Scientist: How does a binder grip a surface where lysines and arginines surround a small hydrophobic patch? It has to cover the patch while accommodating all that positive charge. The target is a cytochrome c from Flavobacteriales, and the binder is a helical miniprotein of 66 residues.

The target sequence is: MNHVLLFLLCLLSTTQLFAQENEIPTSIERGAIVYKRNCAVCHSKKGTGKGKRIPPLAGSDYLMNNRIESIRAVKYGLEGKITVNGIVYDKEMKAVNLSEQEVADVMNYIRNTWGNQSDETVTATEVAAIQKD

The starting binder is: SLVDELTDRARNFAEQYTGDPDDVEWITQAVAEAVREMSSPEDMRAYFQQFMDQWNAATGDNVTGQ

A model of the two together, with the target as the first chain:
């Protein structure tokens, strides 16, 4: 009798060790660190970009309407013309040297901060599936 | 130290390219925190080089962080 209760208690303890890395609040929290270290130098703390050279992320129609292309831009870089909130940008963004989880985390951060809001979580599995071109 | 050197270079860079004191402090802290967690000078220098390369690609500038 007592060893059955002890065994059940051990089982309950072990099931709590498998928290998913893709829980959105934890992902956003990790993504803020990734953003601060790798993105803020160009896009600024408030995601406003810099003049006509570096597009904003805060309130960005491009970011919020082009989920896959935005992931691809972080993963592989972006060059050529894009239009953000009616303004054409034609500068290069180099690939950022991040793991697939870090890409997912920073995407969840930028899509859910500064008034941006997204129903859909980016996962490391999704990032892994996105290829150049 | 290398951490102090790279932190000072990041502050210098941020002060040249933004007029927003909050951006200056945030970028400086970001570099300091990142390089402090790195175990080798090679990793610290690679991180800082990527930081400069991104800026130069986006802007067409040739900033060395000096």
């Amino acid at each position: 009798m007592n060893h059955v209760l002890l065994f059940l208690l051990c089982l309950l303890s072990t099931t709590q060790l498998f928290a998913q890395e893709n829980e959105i609040p934890t992902s956003i929290e990790r993504g803020a660190i990734v953003y601060k270290r790798n993105c803020a130098v160009c896009h600024s703390k408030k995601g406003t970009g810099k003049g006509k050279r570096i597009p904003p992320l805060a309130g960005s129609d491009y970011l919020m309407n082009n989920r896959i292309e935005s992931i691809r831009a972080v993963k592989y870089g972006l060059e050529g013309k894009i239009t953000v909130n009616g303004i054409v940008y034609d500068k290069e963004m180099k690939a950022v040297n991040l793991s697939e989880q870090e890409v997912a985390d920073v995407m969840n951060y930028i899509r859910n901060t500064w008034g941006n809001q997204s129903d859909e979580t980016v996962t490391a599995t999704e990032v892994a599936a996105i290829q150049k071109d | 130290s290398l951490v102090d050197e790279l932190t000072d270079r990041a502050r210098n860079f941020a002060e040249q390219y933004t007029g927003d004191p909050d951006d200056v402090e945030w970028i400086t802290q970001a570099v300091a925190e990142a390089v402090r967690e790195m175990s080798s000078p090679e990793d610290m220098r690679a991180y800082f080089q990527q930081f400069m390369d991104q800026w130069n690609a986006a802007t067409g500038d040739n900033v060395t962080g000096q």

Colleague: Every structure and binding outcome here is a prediction from a modelled interface, with nothing measured. Each variant is made from the best design so far, which we call the reference, and compared with it.

Scientist: Imagine a binder that differs from the start only by T59R, in helix 3. How would its affinity compare?

Colleague: It is predicted to be lower. Binder Thr59 rests against target Arg53, whereas the arginine variant cannot be placed reliably on the target. Repulsion between the two arginines is a plausible cause. Thr59 stays.

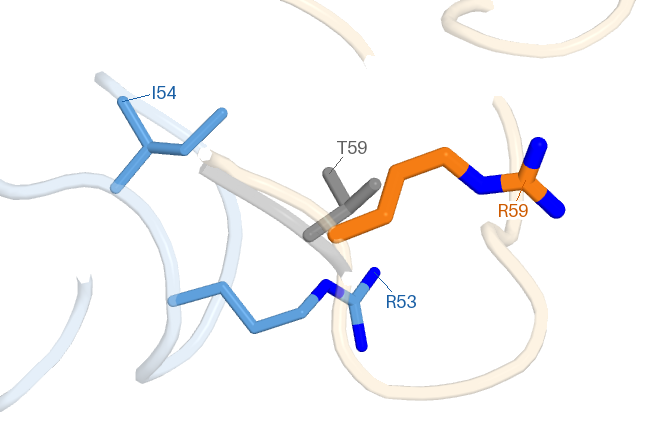
T59R beside target Arg53 and Ile54, with the old side chain gray, the new one orange and target residues blue. Only one of the repeated predictions is pictured each time, with dashes for its possible hydrogen bonds; only those that persist from model to model count as bonds in the text.

Scientist: Were the binder to carry D61Q, in the loop after that helix, how would it fare?

Colleague: It is predicted to be on par with the reference. Binder Asp61 forms a salt bridge with target Arg53, and glutamine makes no lasting contact. The bridge may be worth little because water competes for both charges. The mutation is not kept.

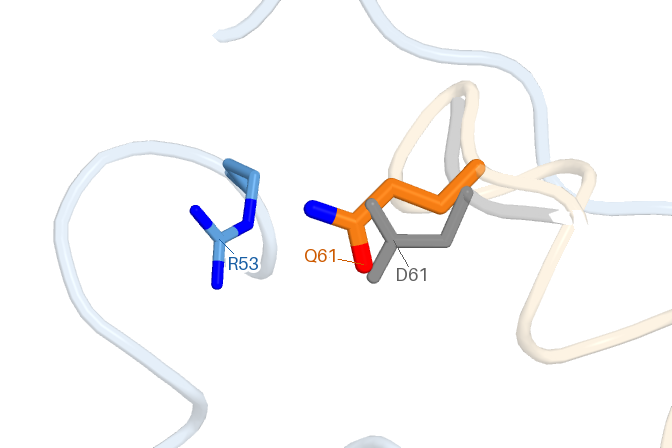
D61Q beside target Arg53.

Scientist: Would one anticipate the A57R variant, changed in helix 3, to bind less well?

Colleague: Yes, weaker binding is predicted. Binder Ala57 lies against target Glu92 and Lys94. Arginine could in principle pair with the glutamate, but no dependable binding arrangement emerges. Its broad guanidinium group may be hard to fit there, so alanine remains.

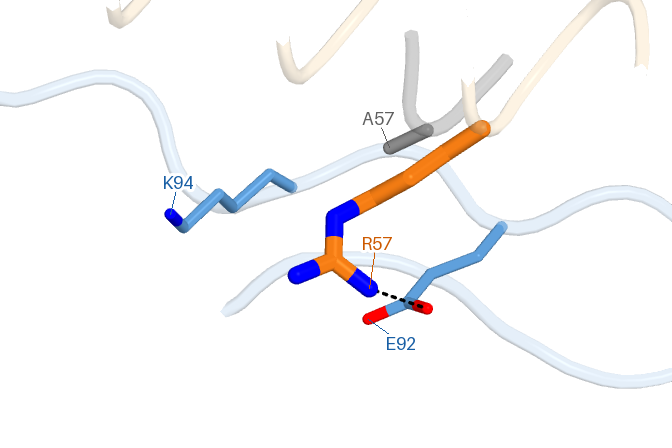
A57R beside target Glu92 and Lys94.

Scientist: Is complex formation favoured or disfavoured by A30G, in helix 2?

Colleague: Strongly favoured in the prediction, and this variant becomes the reference. Binder Ala30 presses on target Lys36, while glycine only grazes Lys36 and Arg37. Binder Ile27 now reaches target Ala40, and binder Glu33 gains a salt bridge to target Arg37. Glycine usually costs helix stability, but removing the methyl group probably lets this helix settle closer, so that its other side chains do more.

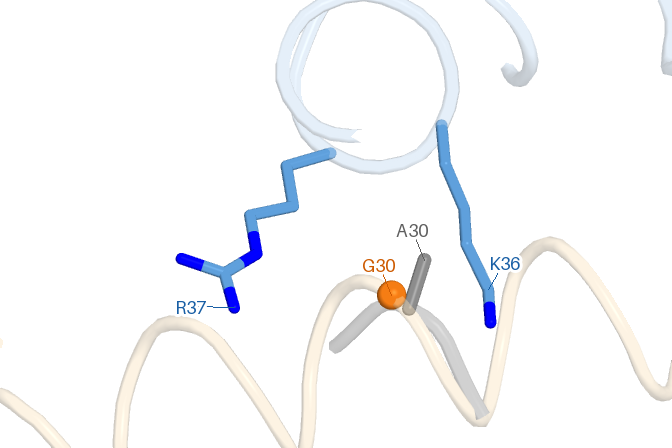
A30G beside target Lys36 and Arg37.

Scientist: Will W26F, one turn earlier in that helix, let the binder engage the target more strongly?

Colleague: Yes, the modelled binding is stronger, and Phe26 is carried forward. Both rings lie against target Tyr35, Lys36, Ala40 and Lys45, so the contacts alone do not explain the gain. Lysines offer hydrocarbon stems as well as charged tips, and the smaller ring may fit among them more comfortably.

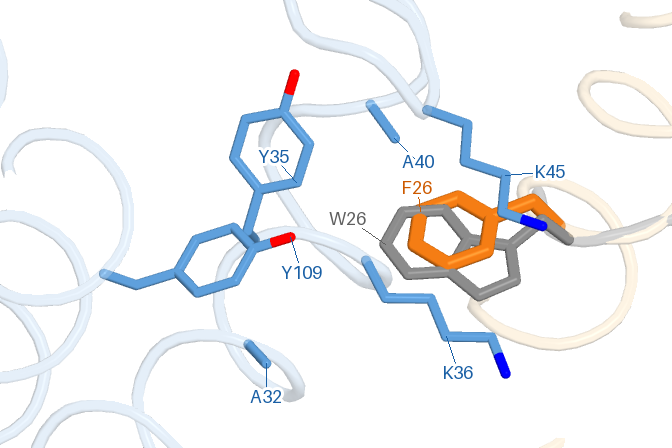
W26F among target Ala32, Tyr35, Lys36, Ala40, Lys45 and Tyr109.

Scientist: Imagine the reference with only F26E changed. How would its affinity compare?

Colleague: Far lower, by prediction. Glutamate touches target Ser44 and Lys45 and hydrogen bonds to the Lys45 backbone, but gives up the ring's contacts with Tyr35, Lys36 and Ala40. Binder Tyr17 also loses its hold on target Val41, Cys42 and Lys50. Despite the nearby lysines, negative charge seems a poor substitute for nonpolar packing, and Phe26 stays.

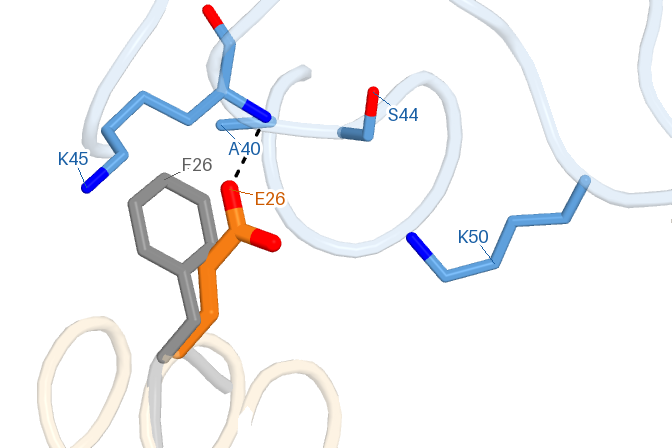
F26E near target Ala40, Ser44, Lys45 and Lys50, with the old binder laid onto the new pose.

Scientist: Were the binder to carry F26D instead, how would it fare?

Colleague: It is expected to fare far worse than the reference. The variant has no trustworthy placement, so its contacts are unknown. Aspartate is short and charged, and presumably cannot cover the target surface that phenylalanine spans around Tyr35 and Ala40. The reference is unchanged.

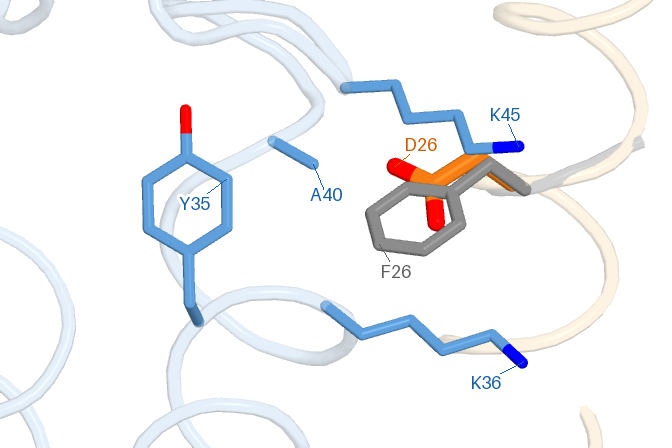
F26D near target Tyr35, Lys36, Ala40 and Lys45, with the variant laid onto the earlier design's pose.

Scientist: Would one anticipate weaker binding from D23T, early in helix 2?

Colleague: Yes, much weaker binding is predicted, so Asp23 is retained. Both residues touch target Ser44 and hydrogen bond to the backbone of target Lys45, which leaves the drop unexplained by contacts. Aspartate's charge may suit this basic surface, or it may stabilise the beginning of the helix.

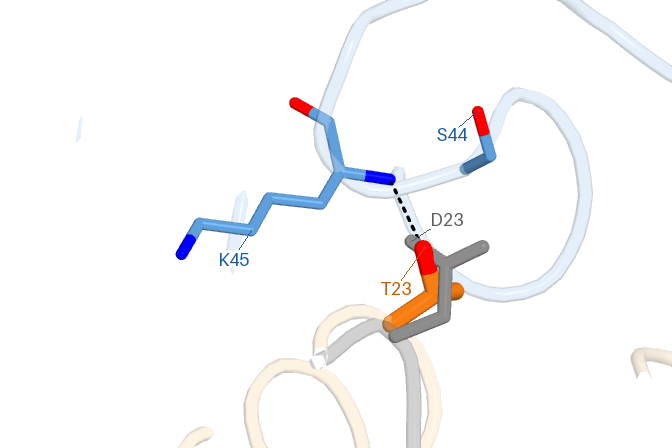
D23T beside target Ser44 and Lys45.

Scientist: Does Q50F, in helix 3, favour or disfavour complex formation?

Colleague: Neither; computed binding is about the same. Binder Gln50 only brushes target Asn97. Phenylalanine lies against target Ala95 and Val96, and binder Thr59 picks up target Ile54. The added packing may be too exposed to help much, and the reference keeps glutamine.

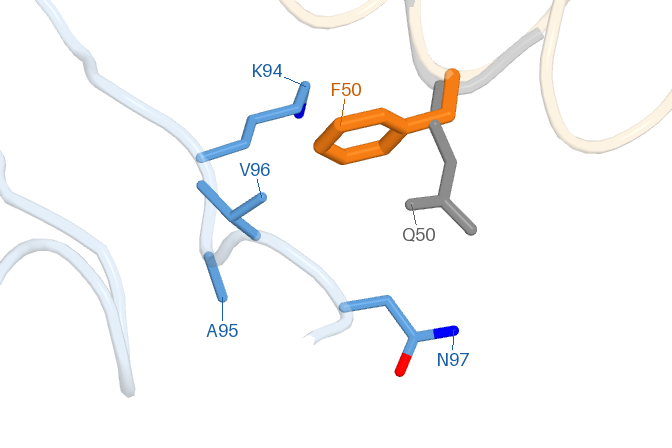
Q50F beside target Lys94, Ala95, Val96 and Asn97.

Scientist: Will Q29E, in helix 2, let the binder engage more strongly?

Colleague: Yes, stronger engagement is predicted, and this is the new reference. A hydrogen bond to target Lys36 becomes a salt bridge, with little change in side-chain shape. Elsewhere, binder Thr18 meets target Lys50, while binder Tyr17 loses its packing on target Val41 and its hydrogen bonds with Cys42 and Lys50. The better charge match plausibly helps outweigh those losses.

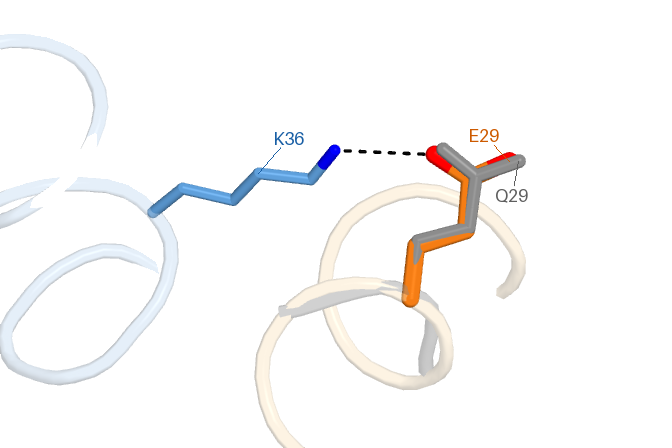
Q29E beside target Lys36.

Scientist: Picture a version that differs from this reference only by Y17I, in helix 1. How would its affinity compare?

Colleague: The predicted affinity is higher, so Ile17 is carried forward. Binder Tyr17 has no persistent target contact at this stage, whereas isoleucine packs against target Val41. Binder Trp55 trades target Val41 for Cys42, and binder Thr18 and Ala57 let go of target Lys50 and Glu92, respectively. A compact, branched hydrocarbon seems well suited to covering the valine.

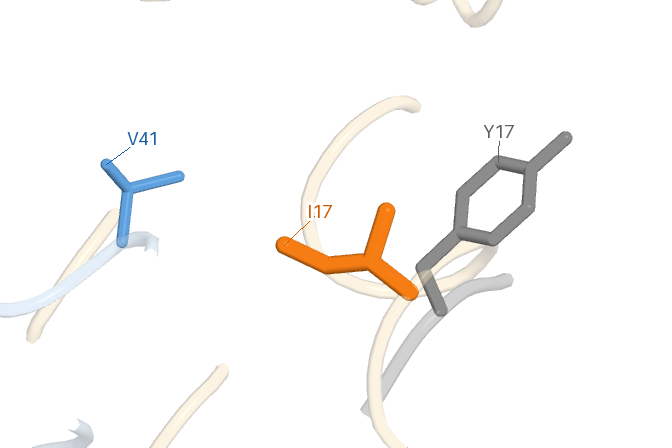
Y17I beside target Val41.

Scientist: Were the binder to carry G30D, how would it fare?

Colleague: Far worse, according to the prediction. Where glycine scarcely meets target Lys36 and Arg37, aspartate presses on both and forms a salt bridge with Arg37. However, binder Phe13 and Ile17 lose target Val41, and binder Phe26 loses target Tyr35. The side chain probably props the binder away, costing more than the bridge returns. Gly30 stays.

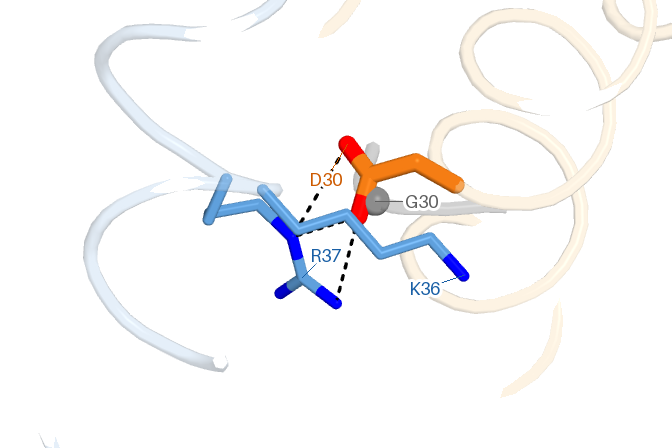
G30D beside target Lys36 and Arg37.

Scientist: Would one expect the I27V variant, changed in helix 2, to bind less well?

Colleague: No, comparable binding is expected. Valine is one carbon smaller but still meets target Ala40 and Val41, which may be all this position needs. Binder Trp55 gains target Ile54 as binder Phe26 loses target Tyr35. With no clear advantage to the mutation, Ile27 remains.

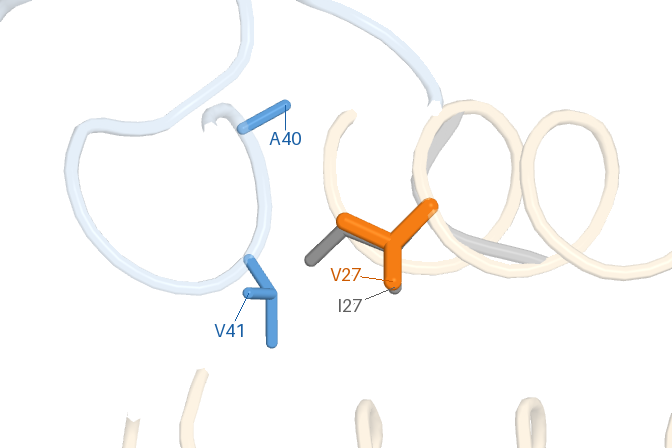
I27V beside target Ala40 and Val41.

Scientist: Is complex formation favoured or disfavoured by A57K?

Colleague: Neither, in the modelled complex, and it is not kept. In this reference Ala57 touches only target Lys94, and lysine reaches Glu92 as well. Binder Asp53 gains a salt bridge to target Lys94, binder Gln54 stops packing on that residue, and binder Trp55 regains target Val41. Positive charge alone therefore seems unlikely to explain the A57R result. Lysine's slimmer tip may matter, although the two mutations are made in different references.

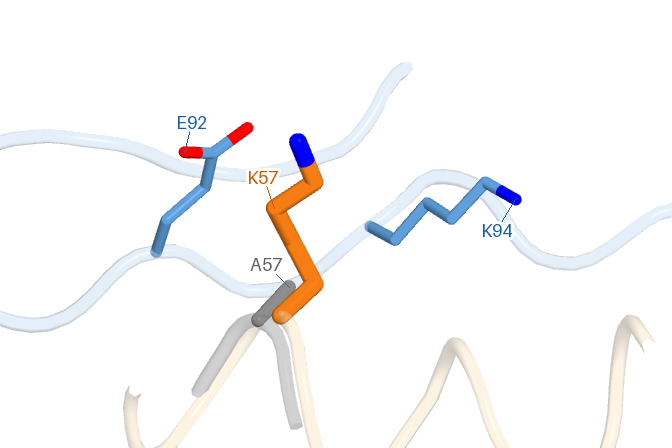
A57K beside target Glu92 and Lys94.

Scientist: Will I17V let the binder engage the target more strongly?

Colleague: No, it is predicted to bind about as strongly. Isoleucine packs against target Val41, while valine only skims Val41 and Lys50, and binder Phe26 loses target Tyr35. The position apparently tolerates a smaller branched side chain even with lighter contact. The reference keeps Ile17.

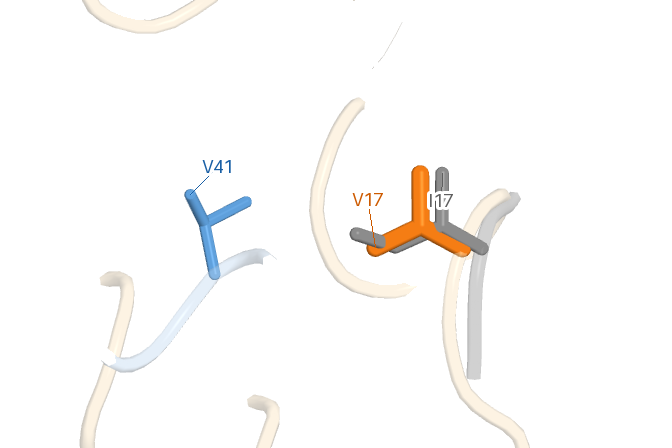
I17V beside target Val41.

Scientist: Suppose the only change is F13W, in helix 1. How would affinity compare?

Colleague: The computed affinity is far lower, so Phe13 stays. Either ring touches target Val41. Binder Phe51 gains target Arg37 and Asn38, binder Trp55 gains target Ile54, and binder Ile27 loses target Ala40. Those changes do not readily explain so large a drop. The bulkier indole may disturb how the binder's helices pack together.

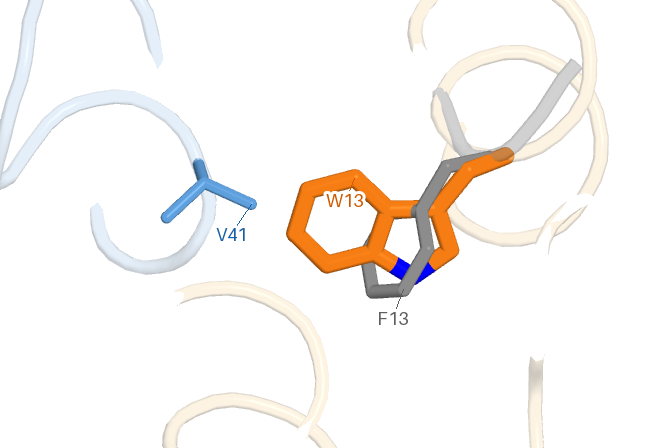
F13W beside target Val41.

Scientist: Were the binder to carry G30Q, how would it fare?

Colleague: It is predicted to fare far worse, and glycine remains. Glutamine leans on target Lys36 and Arg37, which glycine hardly reaches, but binder Ile17, Phe26 and Ile27 lose target Val41, Tyr35 and Ala40, respectively. Alanine, aspartate and glutamine all rank well below glycine, which suggests that the difficulty is space, whatever the charge.

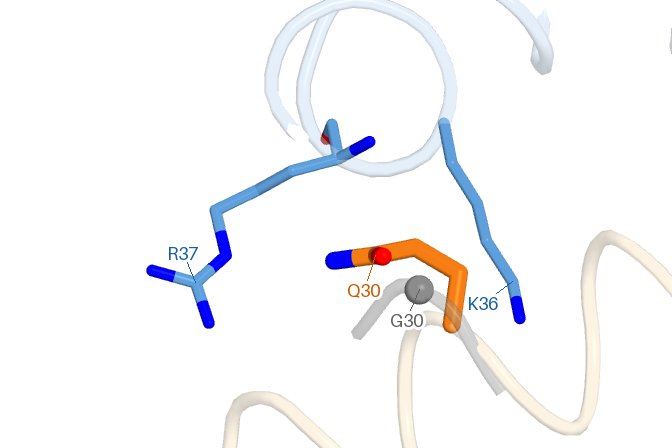
G30Q beside target Lys36 and Arg37.

Scientist: Which design ranks best overall?

Colleague: The one carrying Y17I, W26F, Q29E and A30G. It is predicted to bind far better than the start, and its interface is modelled with confidence.

Its sequence is: SLVDELTDRARNFAEQITGDPDDVEFITEGVAEAVREMSSPEDMRAYFQQFMDQWNAATGDNVTGQ

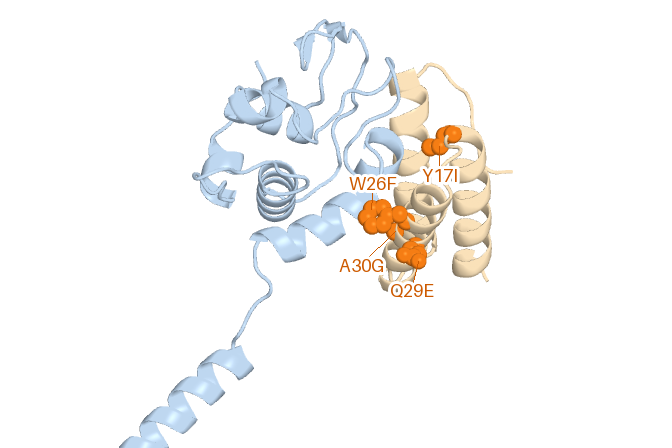
The whole final complex, with the target pale blue, the binder pale orange and the side chains that differ from the start as orange spheres.

Scientist: What does this target want from a binder?

Colleague: The predictions favour close hydrophobic packing bordered by acidic side chains. Binder Phe13, Ile17, Ile27 and Phe51 gather around target Val41, with valine tolerated at 17 or 27. Binder Phe26 covers target Tyr35, Ala40 and the neighbouring lysines, and glycine at binder position 30 appears to allow the close approach.

Around that core, they favour binder Asp23 near target Lys45 and binder Glu29 paired with target Lys36. Binder Glu33 and Glu37 add salt bridges, Tyr47 and Gln54 hydrogen bond to the target backbone, and Trp55 rests on target Cys42 and Lys50, though no variant tests these residues or Phe51. Binder positions 50 and 61 look more forgiving.

They disfavour tryptophan at binder positions 13 and 26, acids at 26, threonine at 23, arginine at 57 or 59, and every side chain tried at 30. On this positively charged surface, an added acid is predicted to help where it meets a basic residue without displacing the ring at 26 or filling the space at 30.